# Designing a minibinder against arginine–tRNA ligase

The target is arginine–tRNA ligase from Gammaproteobacteria, possibly a single domain of it.

Target sequence: MVEAVAIGSVKYSDLSKNRTTDYVFDWDNMLTFEGNTAPYMQYAYTRIRSIFARANIDENALSGSIQLNEPKERALAVKLLQFEEALNGVAKEGMPHILCQYLYELAGSFSSFYEACPILNAEETTKNSRLKLAALTAKTLKQGLDLLGIKTVEKM

Starting binder sequence: GDQLIVEGTVDLDLEDYELYVLVFPIRYVSAYPSEDADVDGNEFEFTVDLDIDLEDGDQSIVEVDIFDANGNIVFKEVVVYTASNN

A model of the two together, with the target as the first chain:
Amino acid sequence: MVEAVAIGSVKYSDLSKNRTTDYVFDWDNMLTFEGNTAPYMQYAYTRIRSIFARANIDENALSGSIQLNEPKERALAVKLLQFEEALNGVAKEGMPHILCQYLYELAGSFSSFYEACPILNAEETTKNSRLKLAALTAKTLKQGLDLLGIKTVEKM
Amino acid sequence: GDQLIVEGTVDLDLEDYELYVLVFPIRYVSAYPSEDADVDGNEFEFTVDLDIDLEDGDQSIVEVDIFDANGNIVFKEVVVYTASNN
């Protein structure tokens, strides 16, 4: 069976010189799940896995240190550091929605980083640093989703 | 399995750009990326083979990214596609 999806165009002249066209991901279009954010978080994890597949890079073989030179790199790093606090909230309060909200925010922070900070075409030191941030984000999403019993993509 | 045609137009001459699609069928929690776009001027078409069969009402997240030579995103669109009877 063949299905077709039409993707529209964006007026290039309005945005072209300084910014690419940005389509804000509209979570409300996803609300066929009645406020369930699981698909968005599953998708965010999948997108990171796709980056490593495209590059044919073993996320466990990355070298070098993390560099936080851009605002979106720093924002993502700060969000990542909050994971243990989110886990404590769940453990102490018995409120898994705290972890859900954290993971949703982490996915959004990665999306902003992804859009603002080229990964695969960056010079080697920057590329390795940004891949490390992506790998840590994927691991954090995976760990959080596992705790919530939310399945994640297994093959890429 | 099903085949999803992801096509569109942009206000760019696509010969100089790198195009990428990711299809994520939500119910199956599966991923189908491709970089193999057929390009004609400002029109693109991906043919994405799924190893599953979508049922009526199944939703998939579909992302198309277009990158310039420096790796900057110059076009990005994310849509939710809902399968219907064929």

All structures and binding changes here are computed rather than measured, reflecting how a structure prediction model rates each variant's interface.

## Round 1: Leu22 to Trp and Ile61 to Phe

Mutating the binder's Leu22 to Trp and Ile61 to Phe gives a variant that scores far below the starting design. Originally, Leu22 on strand 2 rests against the target's helical Thr46 and Arg47, while Ile61 on strand 6 meets target Met30 and Tyr43. The variant cannot be placed reliably. The larger rings may crowd this surface, though either mutation could be responsible, and both are dropped.

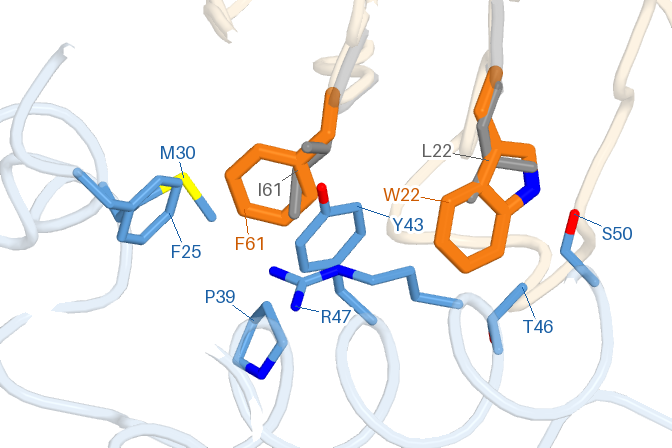
Leu22 to Trp and Ile61 to Phe are overlaid on the earlier pose, with old side chains gray, new ones orange, and target residues including Met30, Tyr43, Thr46 and Arg47 blue. Only one of the repeated predictions is pictured each time, with dashes for its possible hydrogen bonds; only those that persist from model to model count as bonds in the text.

## Round 2: Ala31 to Gly

The calculation strongly favors Ala31 to Gly, in a binder loop. Alanine leans on target Met156, whereas glycine only grazes target Thr46, Val153 and Met156. Elsewhere, binder Leu22 gains contact with target Tyr43. Removing the methyl group and freeing the backbone may let the sheet settle better against the helix. This variant becomes the best design so far.

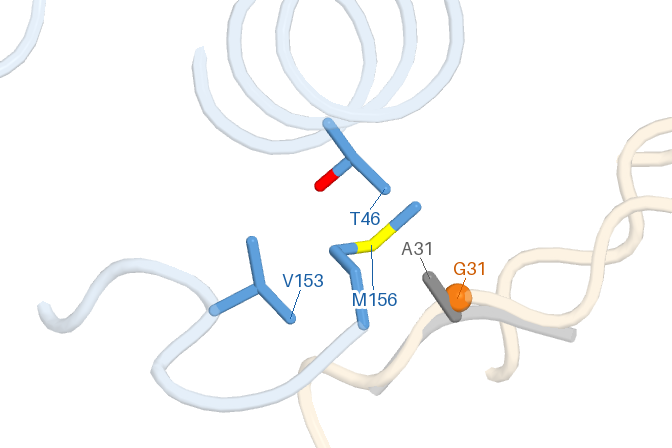
Ala31 to Gly is shown with target Thr46, Val153 and Met156.

## Round 3: Glu7 to Leu

With Glu7 to Leu on strand 1, the binder scores about level with the best design so far. Both residues form backbone hydrogen bonds with target Val5 and Ile7, and leucine adds contact with target Ala6. Strand pairing relies on the main chain, which may explain the tolerance. Glu7 stays.

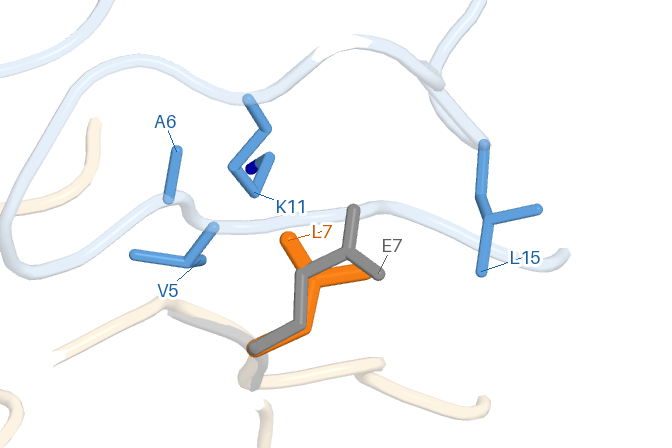
Glu7 to Leu appears beside target Val5, Ala6, Lys11 and Leu15.

## Round 4: Glu63 to Asn

Changing Glu63 to Asn on strand 6 makes the binder far less likely to bind, by the model. The glutamate lies against target Tyr43, hydrogen bonds to it and forms a salt bridge with target Arg47. No dependable pose emerges with asparagine. Being shorter and neutral, it cannot supply the salt bridge and may not reach the tyrosine. Glu63 is retained.

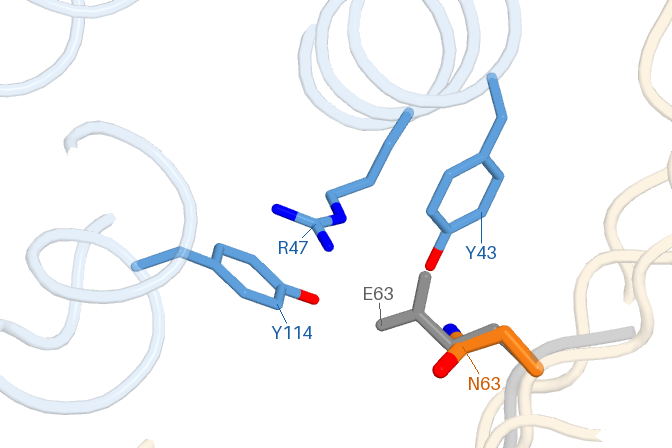
Glu63 to Asn is superimposed on the earlier pose, near target Tyr43, Arg47 and Tyr114.

## Round 5: Ile5 to Arg and Ala69 to Leu

Together, Ile5 to Arg and Ala69 to Leu are heavily disfavored by the calculation. Binder Ile5, on strand 1, nestles against target Val2 and Ala4 and pairs its backbone with target Glu3 and Val5. Ala69, in a binder loop, just brushes target Asn121. The variant's placement is uncertain. A charged arginine plausibly suits the nonpolar patch poorly, but its effect cannot be separated from leucine's, and neither is kept.

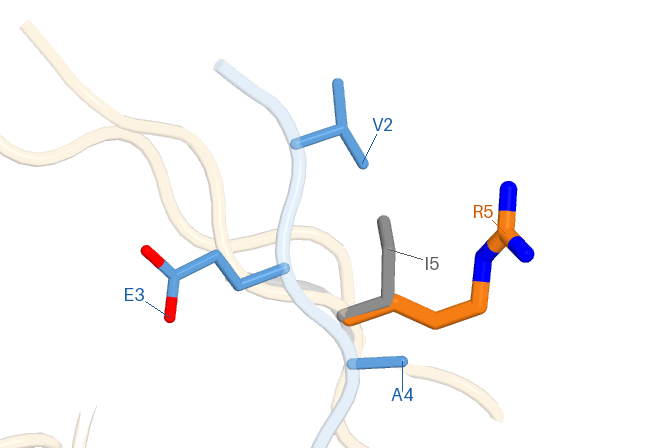
Ile5 to Arg is laid onto the earlier pose beside target Val2, Glu3 and Ala4.

## Round 6: Phe24 to Gln

Phe24 to Gln, on binder strand 2, scores far below the best design so far. The phenyl ring covers Gln42, Tyr43 and Thr46 on the target helix, and with glutamine the model finds no convincing arrangement. A flexible polar amide probably cannot replace that broad hydrophobic face, so Phe24 remains.

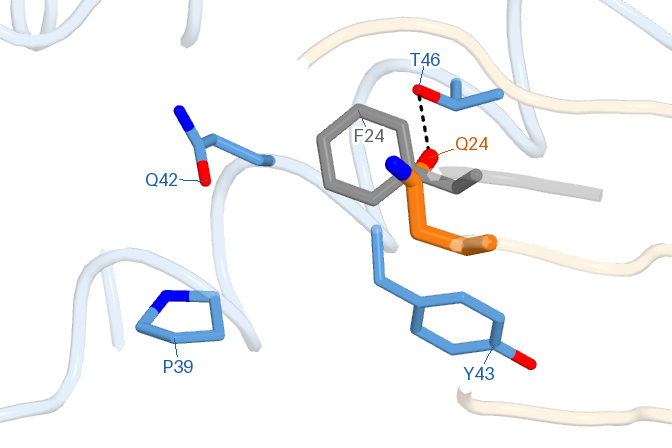
Phe24 to Gln is drawn with target Pro39, Gln42, Tyr43 and Thr46.

## Round 7: Gln3 to Glu

By the model, Gln3 to Glu on strand 1 leaves the binder less likely to bind. Glutamine makes backbone hydrogen bonds with target Met1 and Glu3 and contacts target Val2. Glutamate only skims target Val2 and Glu3, although binder Asp2 gains contact with target Met1. Repulsion from the target's Glu3 may loosen the strand pairing. The mutation is discarded.

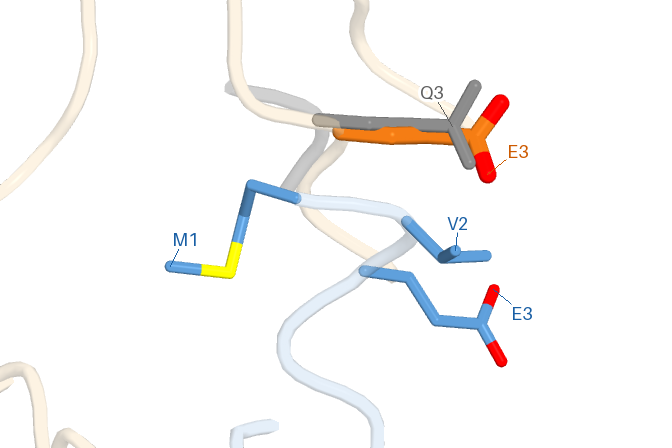
Binder Gln3 to Glu is shown beside target Met1, Val2 and Glu3.

## Round 8: Val29 to Ile and Val78 to Trp

The calculation disfavors Val29 to Ile combined with Val78 to Trp. Binder loop position 29 contacts target Lys151 and Thr152 with either side chain. On strand 7, position 78 trades target Trp27 for Leu31, and binder Ile61 gains target Phe33. These contacts do not clearly explain the decline, and both valines stay.

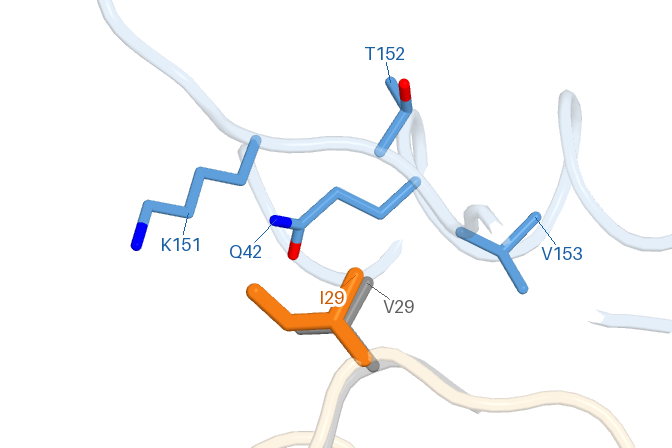
Val29 to Ile appears with target Gln42, Lys151, Thr152 and Val153.

## Round 9: Gly71 to Glu

A binder carrying the loop mutation Gly71 to Glu scores far below the best design so far. Glycine lightly touches target Pro118 and Asn121. Glutamate rests against Asn121 and forms a salt bridge with target Arg54, which also gains one with binder Glu18. However, binder Asp65 loses its hydrogen bond to target Tyr114. That loss, or strain from replacing a loop glycine, may outweigh the new ion pairs. Gly71 is kept.

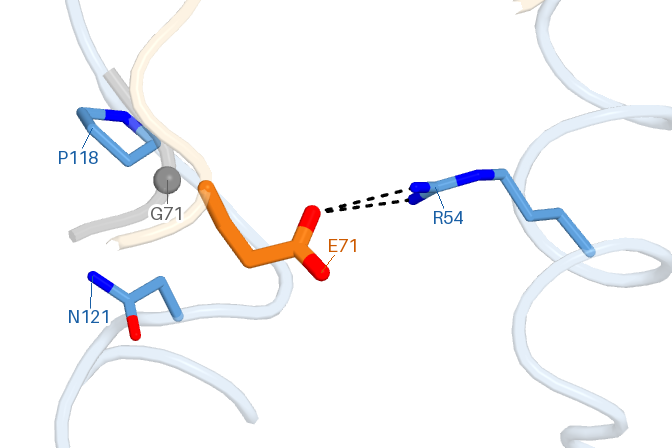
Gly71 to Glu is drawn among target Arg54, Pro118 and Asn121.

## Round 10: Ile5 to Val and Phe67 to Lys

Pairing Ile5 to Val with Phe67 to Lys makes binding much less likely, by the model. Beforehand, binder Ile5 sits against target Val2 and Ala4, and Phe67 on strand 6 makes glancing contact with target Arg54 and Tyr114. Afterward there is no trustworthy pose. Valine offers less nonpolar surface, and lysine could repel Arg54, but neither explanation is tested alone. Both mutations are dropped.

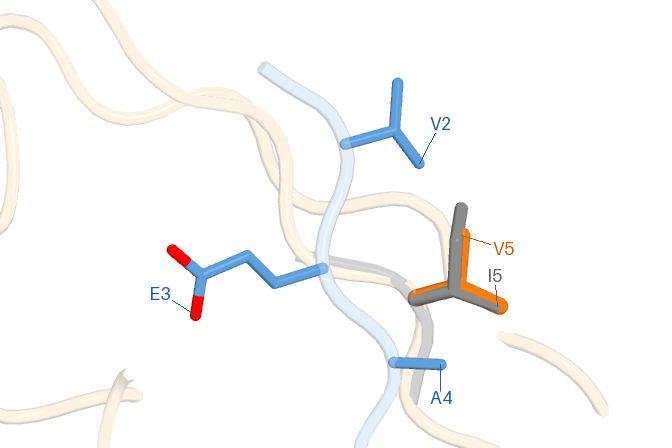
Ile5 to Val is overlaid on the earlier pose with target Val2, Glu3 and Ala4.

## Round 11: Lys76 to Leu and Glu77 to Lys

Lys76 to Leu and Glu77 to Lys, on binder strand 7, are together favored by the calculation. Lys76 has a hydrogen bond to target Ser111 and a salt bridge with target Glu115, but lies near the target's positive Arg47. Leucine instead settles against target Tyr114 and Glu115. Glu77 contacts target Ile7 and hydrogen bonds to the backbone of target Gly8, whereas Lys77 scarcely reaches target Ala4.

The pose shifts, and binder Ile61 gains contact with target Phe33. Exchanging charge repulsion for nonpolar packing may help, although the credit belongs to the pair. Both join Gly31 in the best design so far.

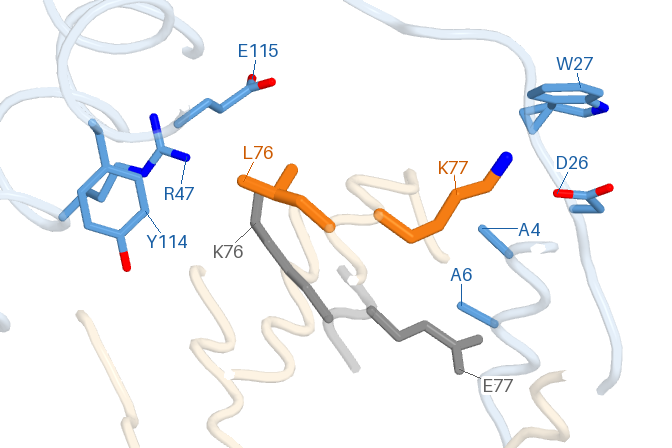
Lys76 to Leu and Glu77 to Lys are shown with target residues including Ala4, Arg47, Tyr114 and Glu115.

## Round 12: Ser34 to Asp

The calculation is essentially indifferent to Ser34 to Asp on binder strand 3. The pose moves, but neither residue holds a consistent contact with the target, which probably explains why the added charge matters little. Ser34 stays.

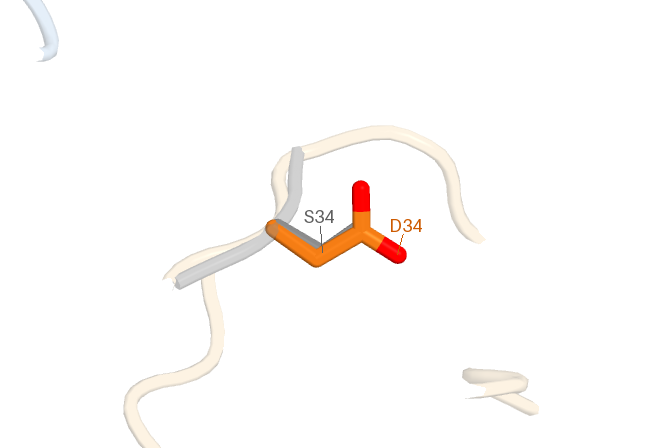
Ser34 to Asp is shown with the old binder laid onto the new pose and no target residue close enough to draw.

## Round 13: Glu15 to Ala and Asn85 to Ser

With Glu15 to Ala and Asn85 to Ser, the binder is about as likely to bind as before, by the model. Both loop positions lack lasting target contacts before and after. In a shifted pose, binder Glu7, Val78 and Val79 meet target Lys11, Met30 and Val10, respectively, without evident benefit. Neither mutation is carried forward.

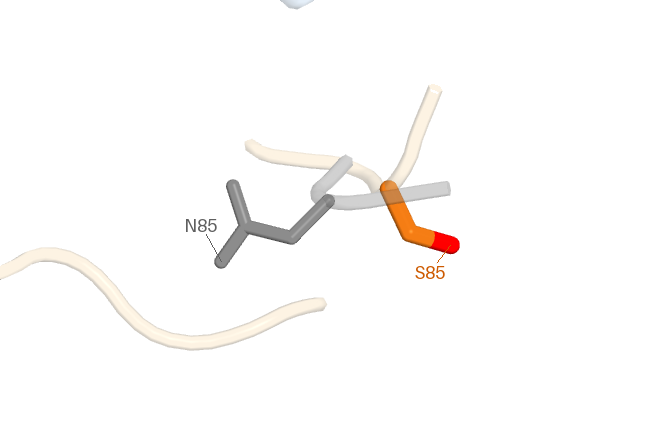
Asn85 to Ser appears with the old binder superimposed on the new pose and no target residue within drawing range.

## Round 14: Asn70 to Asp

Asn70 to Asp, in a binder loop, scores roughly the same as the best design so far. Asparagine grazes target Asn121, and after a change in pose aspartate grazes target Pro118 as well. Such marginal contacts seem to discriminate little between amide and carboxylate. Asn70 remains.

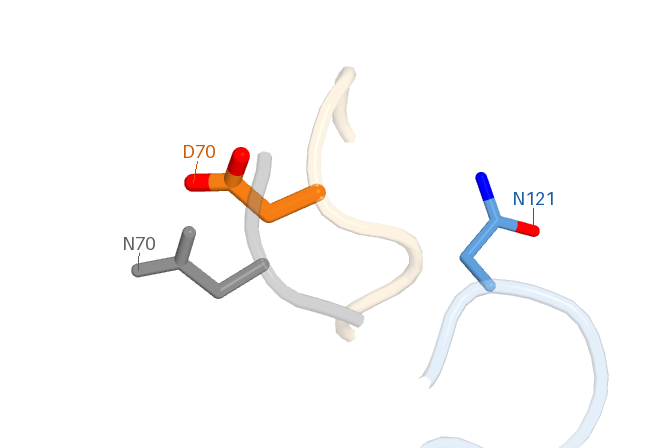
Asn70 to Asp is drawn beside target Asn121.

## Round 15: Asp65 to His

The calculation strongly disfavors Asp65 to His on binder strand 6. Both residues hydrogen bond to target Tyr114, and histidine also presses against it. Yet the binder shifts, separating its Leu22 from target Tyr43 and its Leu76 from target Tyr114. The bulkier ring may preserve a local bond at the expense of packing elsewhere. Asp65 is retained.

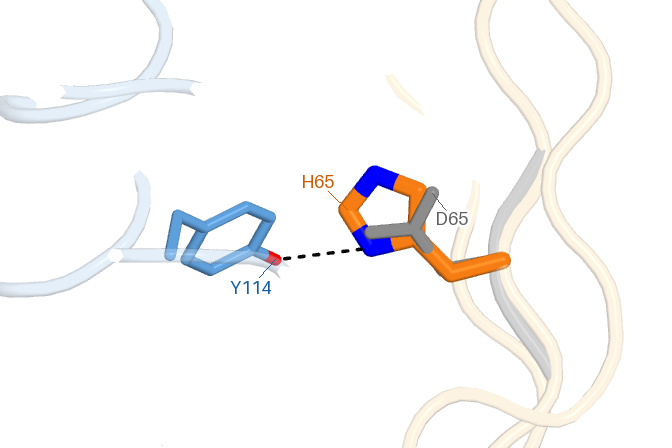
Asp65 to His is shown near target Tyr114, with the old binder laid onto the new pose.

## What this target wants from a binder

The best design overall carries Ala31 to Gly, Lys76 to Leu and Glu77 to Lys. It scores far above the start, and its interface is confidently predicted.

Final binder sequence: GDQLIVEGTVDLDLEDYELYVLVFPIRYVSGYPSEDADVDGNEFEFTVDLDIDLEDGDQSIVEVDIFDANGNIVFLKVVVYTASNN

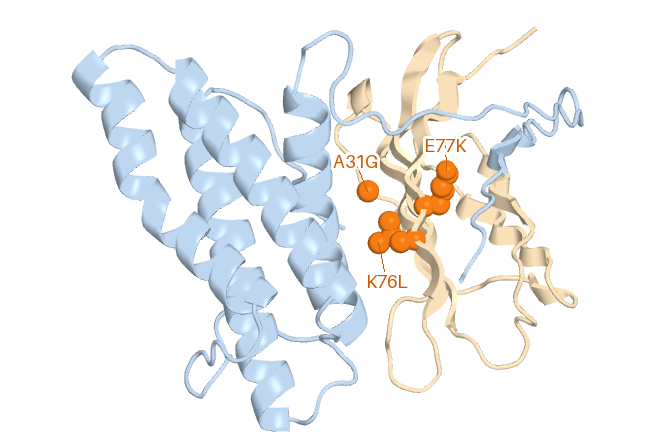
The final complex shows the target in pale blue and the binder in pale orange, with side chains that differ from the start as orange spheres.

The predictions favor a sheet that covers the target helix around Tyr43, with an aromatic ring at binder position 24 and moderately sized aliphatic residues at 22 and 61. Polar contacts surround this patch: binder Glu63 engages target Tyr43 and Arg47, and the compact binder Asp65 bonds to target Tyr114. Binder Tyr20 and Glu35 also pair with target Ser50 and Arg54, respectively, though neither is tested by mutation.

Elsewhere on the binder, the model prefers glycine at 31 and 71, and Leu76 together with Lys77. The mutations tried at 7, 15, 34, 70 and 85 make little difference. The predictions argue against enlarging 22 and 61 together, replacing the ring at 24 with a polar amide, putting a short neutral residue at 63, or placing histidine at 65. They also discourage glutamate at 3 or 71, even where it brings a new salt bridge.